Biochemist: The target is a major facilitator superfamily profile domain-containing protein from Micrococcales, possibly just one domain of it: MSRSTILRQFAAGVFLVNAVPHGVAGVQGRRFPSPFARPPGRGLSSPTVNVAWSALNAAAGAALLRRDRTTGENAAVGAGAAIMAIFLSLYFEKSDRD

The starting design is a 79-residue minibinder: DDEDDEDDEEERRERKAELKMQLRQWLRWVFQLKVLKDLFGSAGGPNSPIVRALDDKIADVRSSMPDVEKELKELEEEE

Predicted complex (target, then binder):
Amino acid sequence: MSRSTILRQFAAGVFLVNAVPHGVAGVQGRRFPSPFARPPGRGLSSPTVNVAWSALNAAAGAALLRRDRTTGENAAVGAGAAIMAIFLSLYFEKSDRD
Amino acid sequence: DDEDDEDDEEERRERKAELKMQLRQWLRWVFQLKVLKDLFGSAGGPNSPIVRALDDKIADVRSSMPDVEKELKELEEEE
């Protein structure tokens, strides 16, 4: 399978996992960082922005997923999900110290 | 004295870790925004308002990176 197909499945895993904390923060009325915060790239986004970003992440992940995935493509989805989950875990650990 | 030096070194290590995590977050966001640009470009064309807005956001996120990259490089060179 082509490199671009594998990369798209990796990205799908990333998007699907990233939807979780933004959706949780949003429905709990909490602020959380997103690319749309002020100042750009540094601040925290409102609960409503987090819900919108969560929805977009979920939709992008779903749009990227292929229906007939190879073992390698399934592994790519899993790797993207795992790497994103680990990144979020480390990021939350850092933020709690502040 | 030794205690002050150890505190300064710990602060430097913590600052470097903080800057690295911030860069990784910005790079991750750039990755995701570029993927979104590709998705929307395929659906609505490369000149659509959404693709341009995504390009603008990518530039905004990237504009935050040079100062942090410089500080991280300076902290690494002080060692």

Where do they meet?

Structural biologist: The binder's first helix lies across a largely nonpolar helical surface that includes the target's Phe15, Trp53, Leu56 and Phe87. Both binder helices also meet a target loop running from Pro33 to Arg42. All the structures and outcomes here are computed predictions, not laboratory measurements. Each variant is compared with its parent, the best design up to that point.

Biochemist: What do Arg24Gln, Phe31Glu and Leu36Val do in the first helix?

Structural biologist: Predicted affinity is lower, so the parent stays. Phe31 rests against the target's Leu7, Phe10 and Ala11, whereas glutamate finds no stable partner, plausibly because a charge suits that greasy patch poorly. Val36 keeps leucine's partners and Gln24 settles against target Phe87, but the binder's Gln32 loses its hydrogen bond to target Asn57.

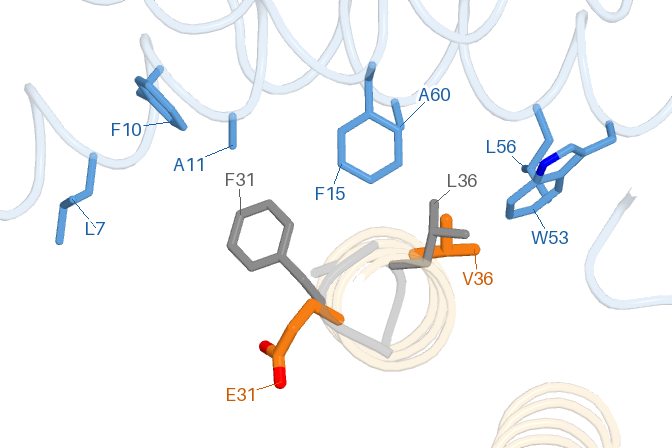
Leu36Val and Phe31Glu near target Leu7, Phe10, Phe15 and Trp53, with old side chains gray, new ones orange and target residues blue. Each close-up shows one of several predicted models, with close polar atoms joined by dashes; some don't hold up in repeat predictions, and the text doesn't count them.

Biochemist: And Val35Ile with Asp38Glu, on the same helix?

Structural biologist: Predicted binding is essentially unchanged, and neither is kept. Isoleucine touches the target's Ala11, Phe15 and Leu64 as valine does, and glutamate preserves the salt bridge to target Arg8. Both positions seem to have room for an extra carbon.

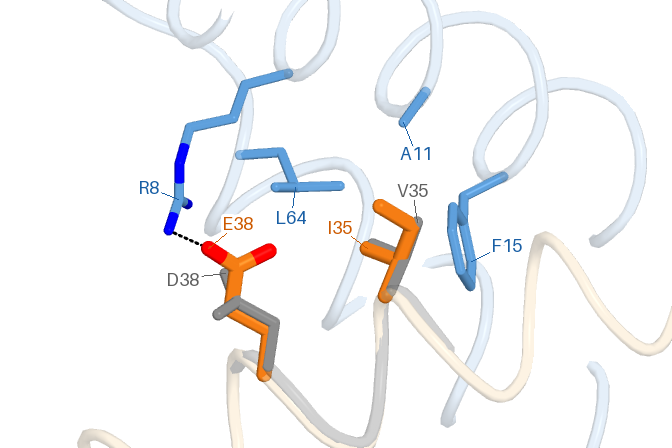
Val35Ile and Asp38Glu beside target Arg8, Ala11, Phe15 and Leu64.

Biochemist: What about Glu18Trp and Arg28Ile, with Ser64Val in the second helix?

Structural biologist: They are predicted to strengthen binding, and this becomes the parent. Trp18 adds the target's Tyr91 to an existing contact with Lys94. Ile28 gives up arginine's hydrogen bond to target Asn18 but covers Phe87 as well as Met84. Val64 loses serine's hydrogen bonds to the target loop. Added nonpolar packing may outweigh those losses, though no single replacement can take the credit.

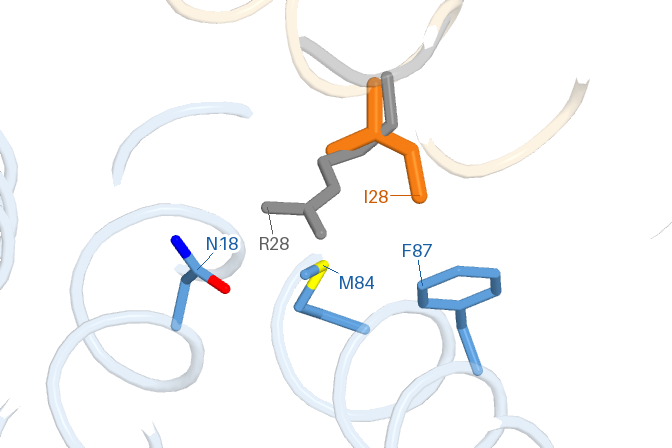
Arg28Ile among target Asn18, Met84 and Phe87.

Biochemist: How do Gln32His and Leu36Phe fare, a helical turn apart?

Structural biologist: Predicted binding is greatly reduced, and both are dropped. In the parent, Gln32 hydrogen-bonds to target Asn57 and Leu36 nestles among the target's Phe15, Trp53 and Leu56. The variant cannot be placed reliably, so crowding by the two rings is only a guess.

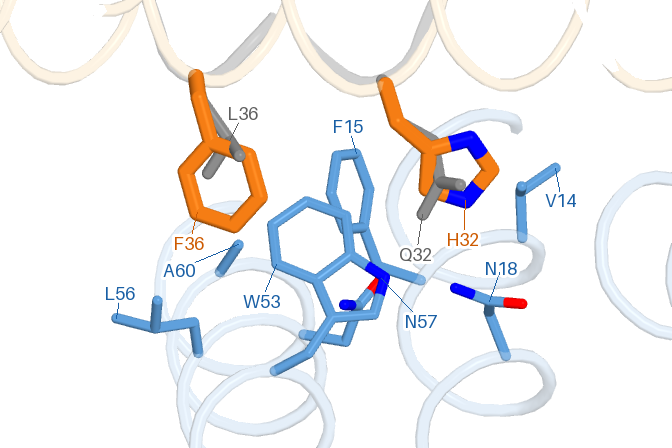
Gln32His and Leu36Phe with target Phe15, Trp53, Leu56 and Asn57.

Biochemist: What happens with Glu14Arg, Leu33Ala and Leu39Ile, spread along the first helix?

Structural biologist: The modelled interaction gets much weaker, so the parent stands. Glu14 has no lasting contact, but Leu33 touches target Pro35, and Leu39 the target's Ala60 and Leu64. Shortening one leucine and reshaping the other could loosen that packing, although there is no dependable structure to show it.

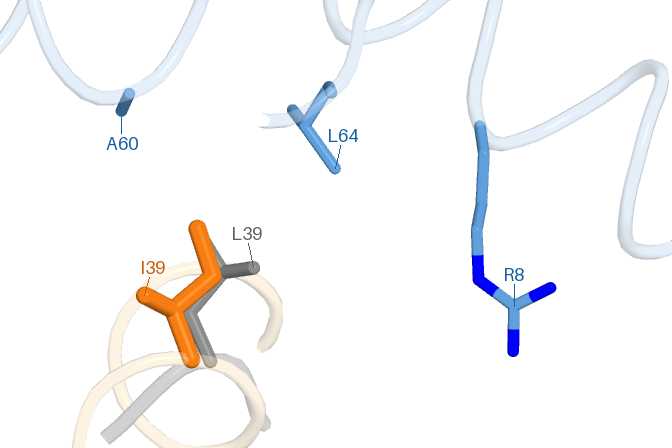
Leu39Ile near target Arg8, Ala60 and Leu64.

Biochemist: And the neighbouring pair Phe31Tyr and Gln32Leu?

Structural biologist: That pair is predicted to impair binding and is set aside. Tyr31 only grazes the target patch that phenylalanine covers, perhaps because its hydroxyl fits badly there. Leu32 lies against the target's Phe15 and Trp53 but cannot make glutamine's hydrogen bond to Asn57.

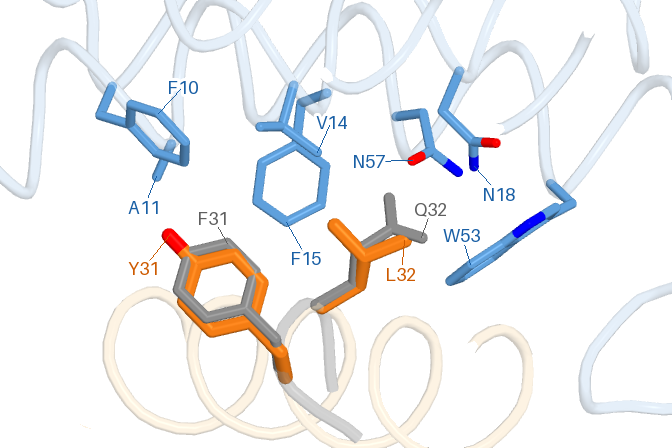
Gln32Leu and Phe31Tyr beside target Phe10, Phe15, Trp53 and Asn57.

Biochemist: What of Leu36Gln and Asp60Tyr, one on each helix?

Structural biologist: Predicted affinity is far lower, and the parent is retained. Glutamine puts a polar amide where leucine meets the target's Phe15, Trp53 and Leu56, while tyrosine adds bulk where aspartate meets target Pro40. Either could be costly, and the variant's placement is too uncertain to tell.

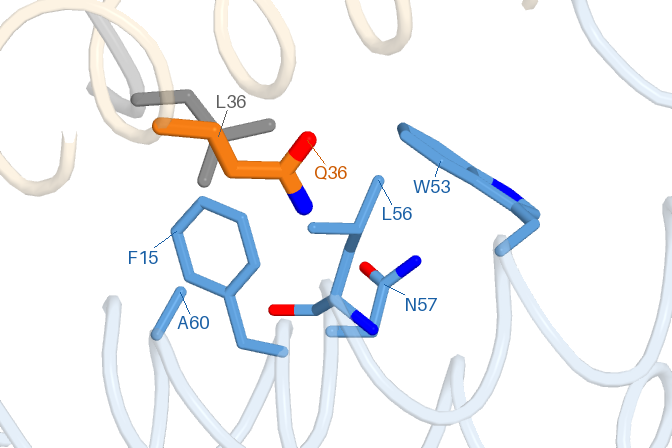
Leu36Gln with target Phe15, Trp53 and Leu56.

Biochemist: How about Met21Leu in the first helix and Asp60Pro in the second?

Structural biologist: The modelled interaction stays about as strong, so neither carries forward. Leu21 keeps methionine's contacts with the target's Phe87, Leu90 and Tyr91 and adds Lys94. Pro60 still meets target Pro40, despite proline's tendency to disturb helices, though the binder's Lys57 loses touch with target Pro35.

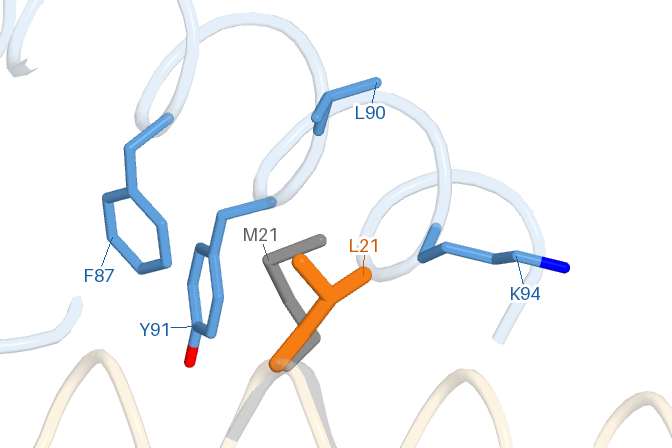
Met21Leu among target Phe87, Leu90, Tyr91 and Lys94.

Biochemist: What if Gln32Leu comes with Leu39Asp?

Structural biologist: Predicted binding is reduced, leaving the parent in place. Leu32 again lacks the hydrogen bond to target Asn57. Asp39 trades packing against the target's Ala60 and Leu64 for a salt bridge to Arg8, and the binder's Leu33, Val35 and Phe40 lose contacts too. The new charge pair apparently cannot make up for all that.

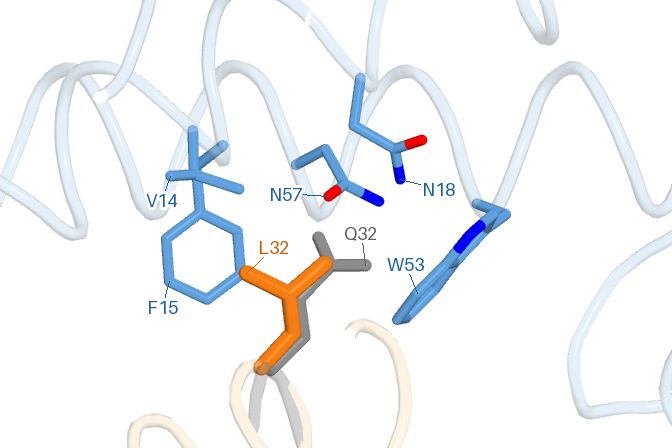
Gln32Leu near target Val14, Phe15 and Asn57.

Biochemist: And Met21Ile, with Ala53Tyr on the second helix?

Structural biologist: Predicted affinity is higher, and both enter the parent. Ile21 has the same partners as methionine. Tyr53 reaches the target loop's Phe36, where alanine makes no regular contact, and the binder's Leu33 now meets that ring too. Covering it is a plausible source of the gain, but the two replacements are not separated.

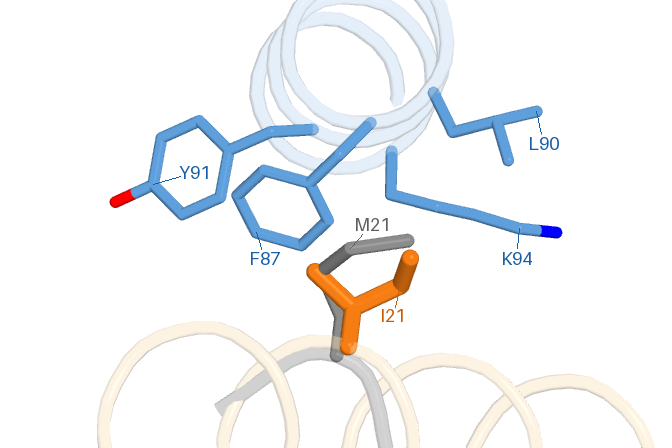
Met21Ile beside target Phe87, Leu90, Tyr91 and Lys94.

Biochemist: What follows from Gln22Val, on the first helix, plus Tyr53Lys?

Structural biologist: Predicted binding is about the same, so the parent keeps Gln22 and Tyr53. Val22 loses a faint touch on the target's Gly41 and Tyr91, and Lys53 lets go of target Phe36, while the binder's Lys57 regains target Pro35. The contacts don't readily explain the tie, which cautions against calling Tyr53 essential.

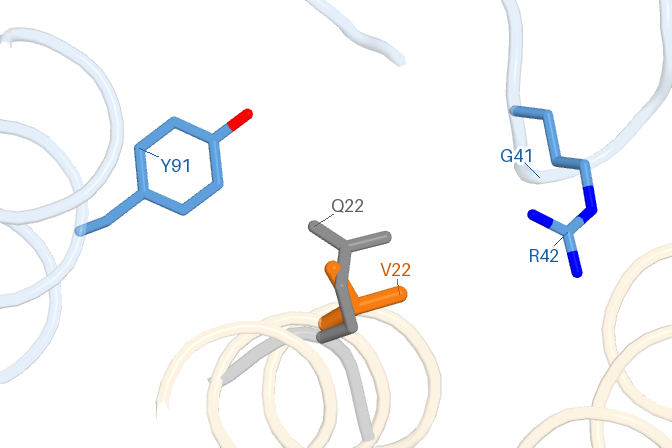
Gln22Val with target Gly41, Arg42 and Tyr91.

Biochemist: What do Trp29Ile and Gln32Trp do in the first helix?

Structural biologist: They are predicted to weaken binding sharply and are discarded. The parent's Trp29 spreads over the target's Pro33, Ser34, Pro35 and Gly41. Isoleucine probably covers less of that loop, and tryptophan may be too large for glutamine's place by target Asn57. No trustworthy arrangement emerges to check either idea.

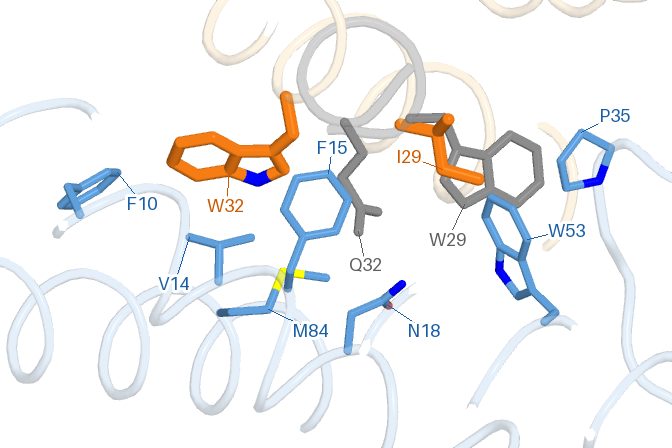
Gln32Trp and Trp29Ile near target Val14, Phe15, Pro35 and Trp53.

Biochemist: And Gln22Trp with Phe31Ile?

Structural biologist: Predicted affinity is much lower, and the parent stays. Trp22 gains contact with target Arg42, but Ile31 fails to hold phenylalanine's contacts with the target's Leu7 and Ala11. As with glutamate and tyrosine at 31, the decline accompanies a poorer grip on that patch, suggesting that being nonpolar is not enough.

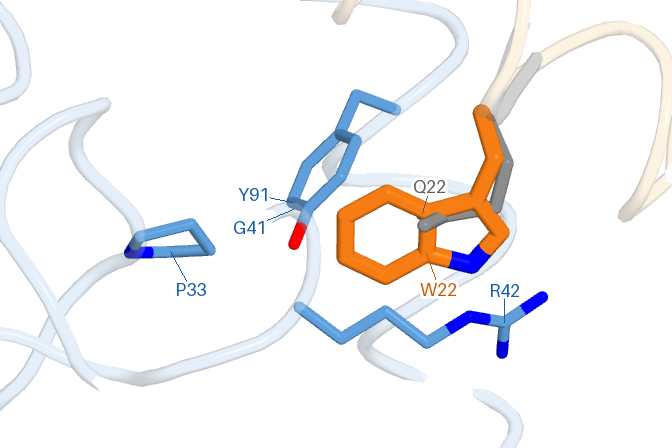
Gln22Trp beside target Pro33, Gly41, Arg42 and Tyr91.

Biochemist: How about Phe31Leu, Val35Leu and Leu39Ile, along one helical face?

Structural biologist: The modelled interaction gets far weaker, so none is adopted. Leu31 loses the target's Leu7 and Ala11, Leu35 retains only target Phe15, and Ile39 merely brushes target Ala60. All three remain hydrophobic, so this surface appears to select for shape as well.

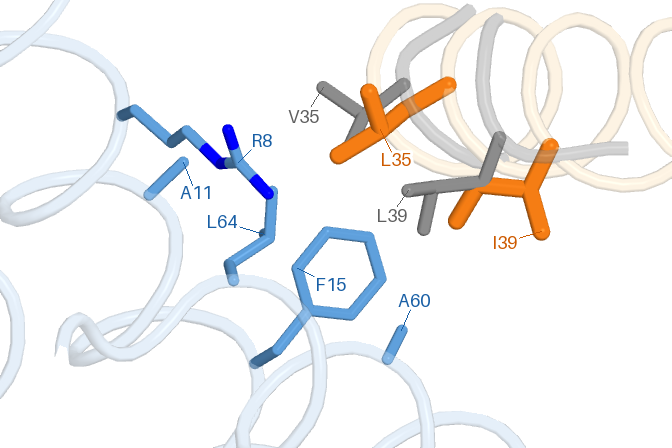
Val35Leu and Leu39Ile with target Ala11, Phe15, Ala60 and Leu64.

Biochemist: What comes of Ile28Leu and Val64Leu?

Structural biologist: Predicted binding is reduced, and the parent holds. Leu28 still meets the target's Met84 and Phe87, and Leu64 rests on target Gly41, which valine only skims. The binder's Leu33 loses target Phe36, but otherwise the contacts offer little explanation.

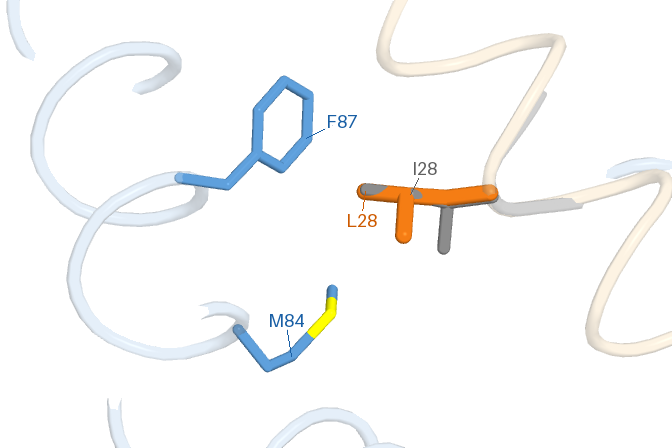
Ile28Leu near target Met84 and Phe87.

Biochemist: And Leu36Glu together with Asp60Phe?

Structural biologist: These are predicted to impair binding severely and are not kept. Glutamate brings a charge to leucine's nonpolar site by target Phe15 and Trp53, and phenylalanine cannot form the salt bridge Asp60 makes with target Arg38 in this parent. Both are inferred causes, since the variant has no reliable bound structure.

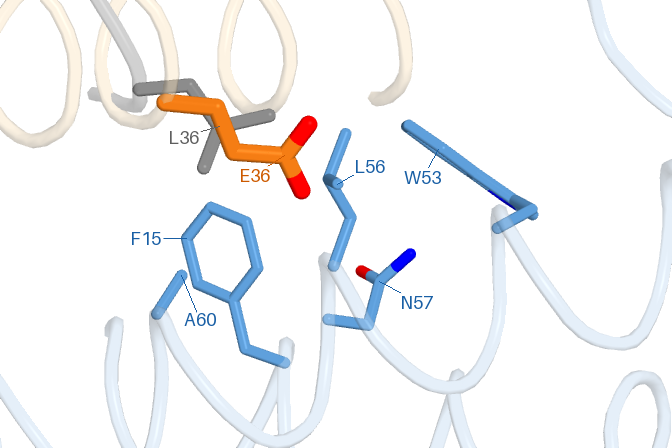
Leu36Glu beside target Phe15, Trp53 and Leu56.

Biochemist: What about Gln22Leu and Leu39Met?

Structural biologist: Predicted binding is improved, making this the parent. Leu22 lightly touches target Arg42 in place of Gly41 and Tyr91, and Met39 keeps leucine's partners, the target's Ala60 and Leu64. Elsewhere, the binder's Val64 gains target Pro40 while its Ile21 loses target Leu90. Flexible methionine might fit more comfortably, but the contacts don't identify a cause.

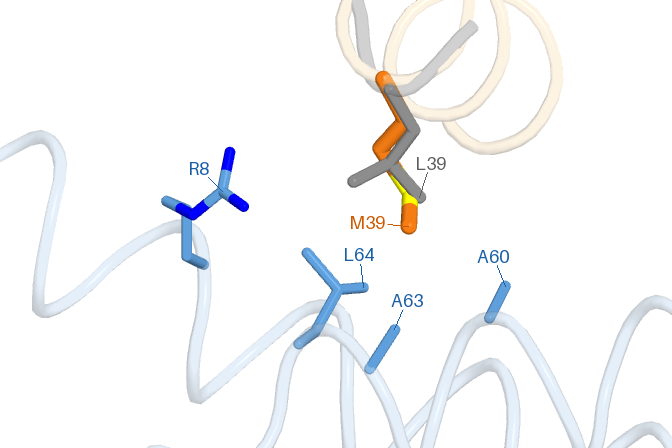
Leu39Met among target Arg8, Ala60, Ala63 and Leu64.

Biochemist: How do Gln25Asn and Ser42Glu fare on the first helix?

Structural biologist: Predicted affinity is roughly unchanged, and neither is taken up. Asn25 meets target Phe87 as glutamine does. Glu42, unlike the unengaged serine, forms a salt bridge with target Arg8, but the binder's Asp38 loses its own, so one bridge seems simply to replace another.

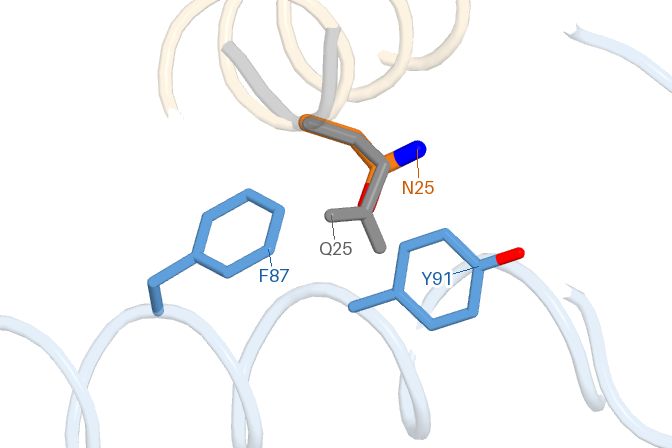
Gln25Asn with target Phe87 and Tyr91.

Biochemist: Which design comes out best overall?

Structural biologist: The one carrying Glu18Trp, Met21Ile, Gln22Leu, Arg28Ile, Leu39Met, Ala53Tyr and Ser64Val: DDEDDEDDEEERRERKAWLKILLRQWLIWVFQLKVLKDMFGSAGGPNSPIVRYLDDKIADVRSVMPDVEKELKELEEEE

Its predicted affinity is far higher than the starting design's, and its interface is modelled with confidence.

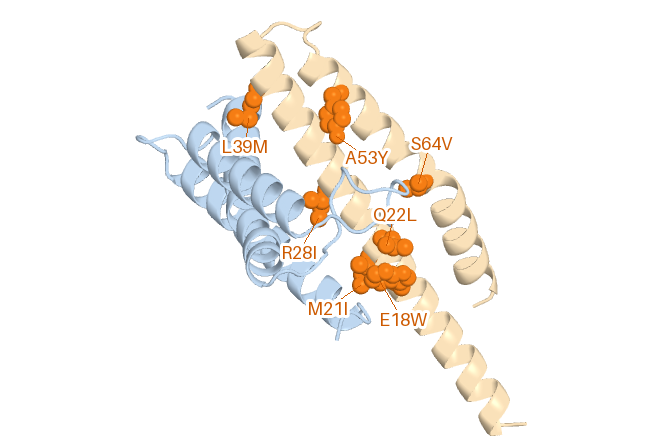
The whole final complex, with the target pale blue, the binder pale orange and side chains that differ from the start as orange spheres.

Biochemist: So what does this target want from a binder?

Structural biologist: The predictions favor a closely fitted, mostly nonpolar first helix. Its core is Phe31 on the target's Leu7, Phe10 and Ala11, Leu36 on the target's Phe15, Trp53 and Leu56, and between them Gln32, hydrogen-bonded to target Asn57. Valine or isoleucine suits binder position 35, and methionine or leucine suits 39. One acidic partner for target Arg8 appears sufficient.

Around the target's Met84, Phe87 and Tyr91, they favor hydrophobic side chains such as Trp18, Ile21 and Ile28. The target loop is held by the binder's Trp26, Trp29 and Leu33, with Tyr53 an apparently optional addition.

They disfavor polar or charged residues at binder position 36, giving up the phenylalanine at 31 or the amide at 32, and isoleucine or aspartate at 39. Because the replacements come in groups, these are recurring patterns and not isolated effects. Across them, the predictions favor preserving the shapes at the core while extending nonpolar contact around it.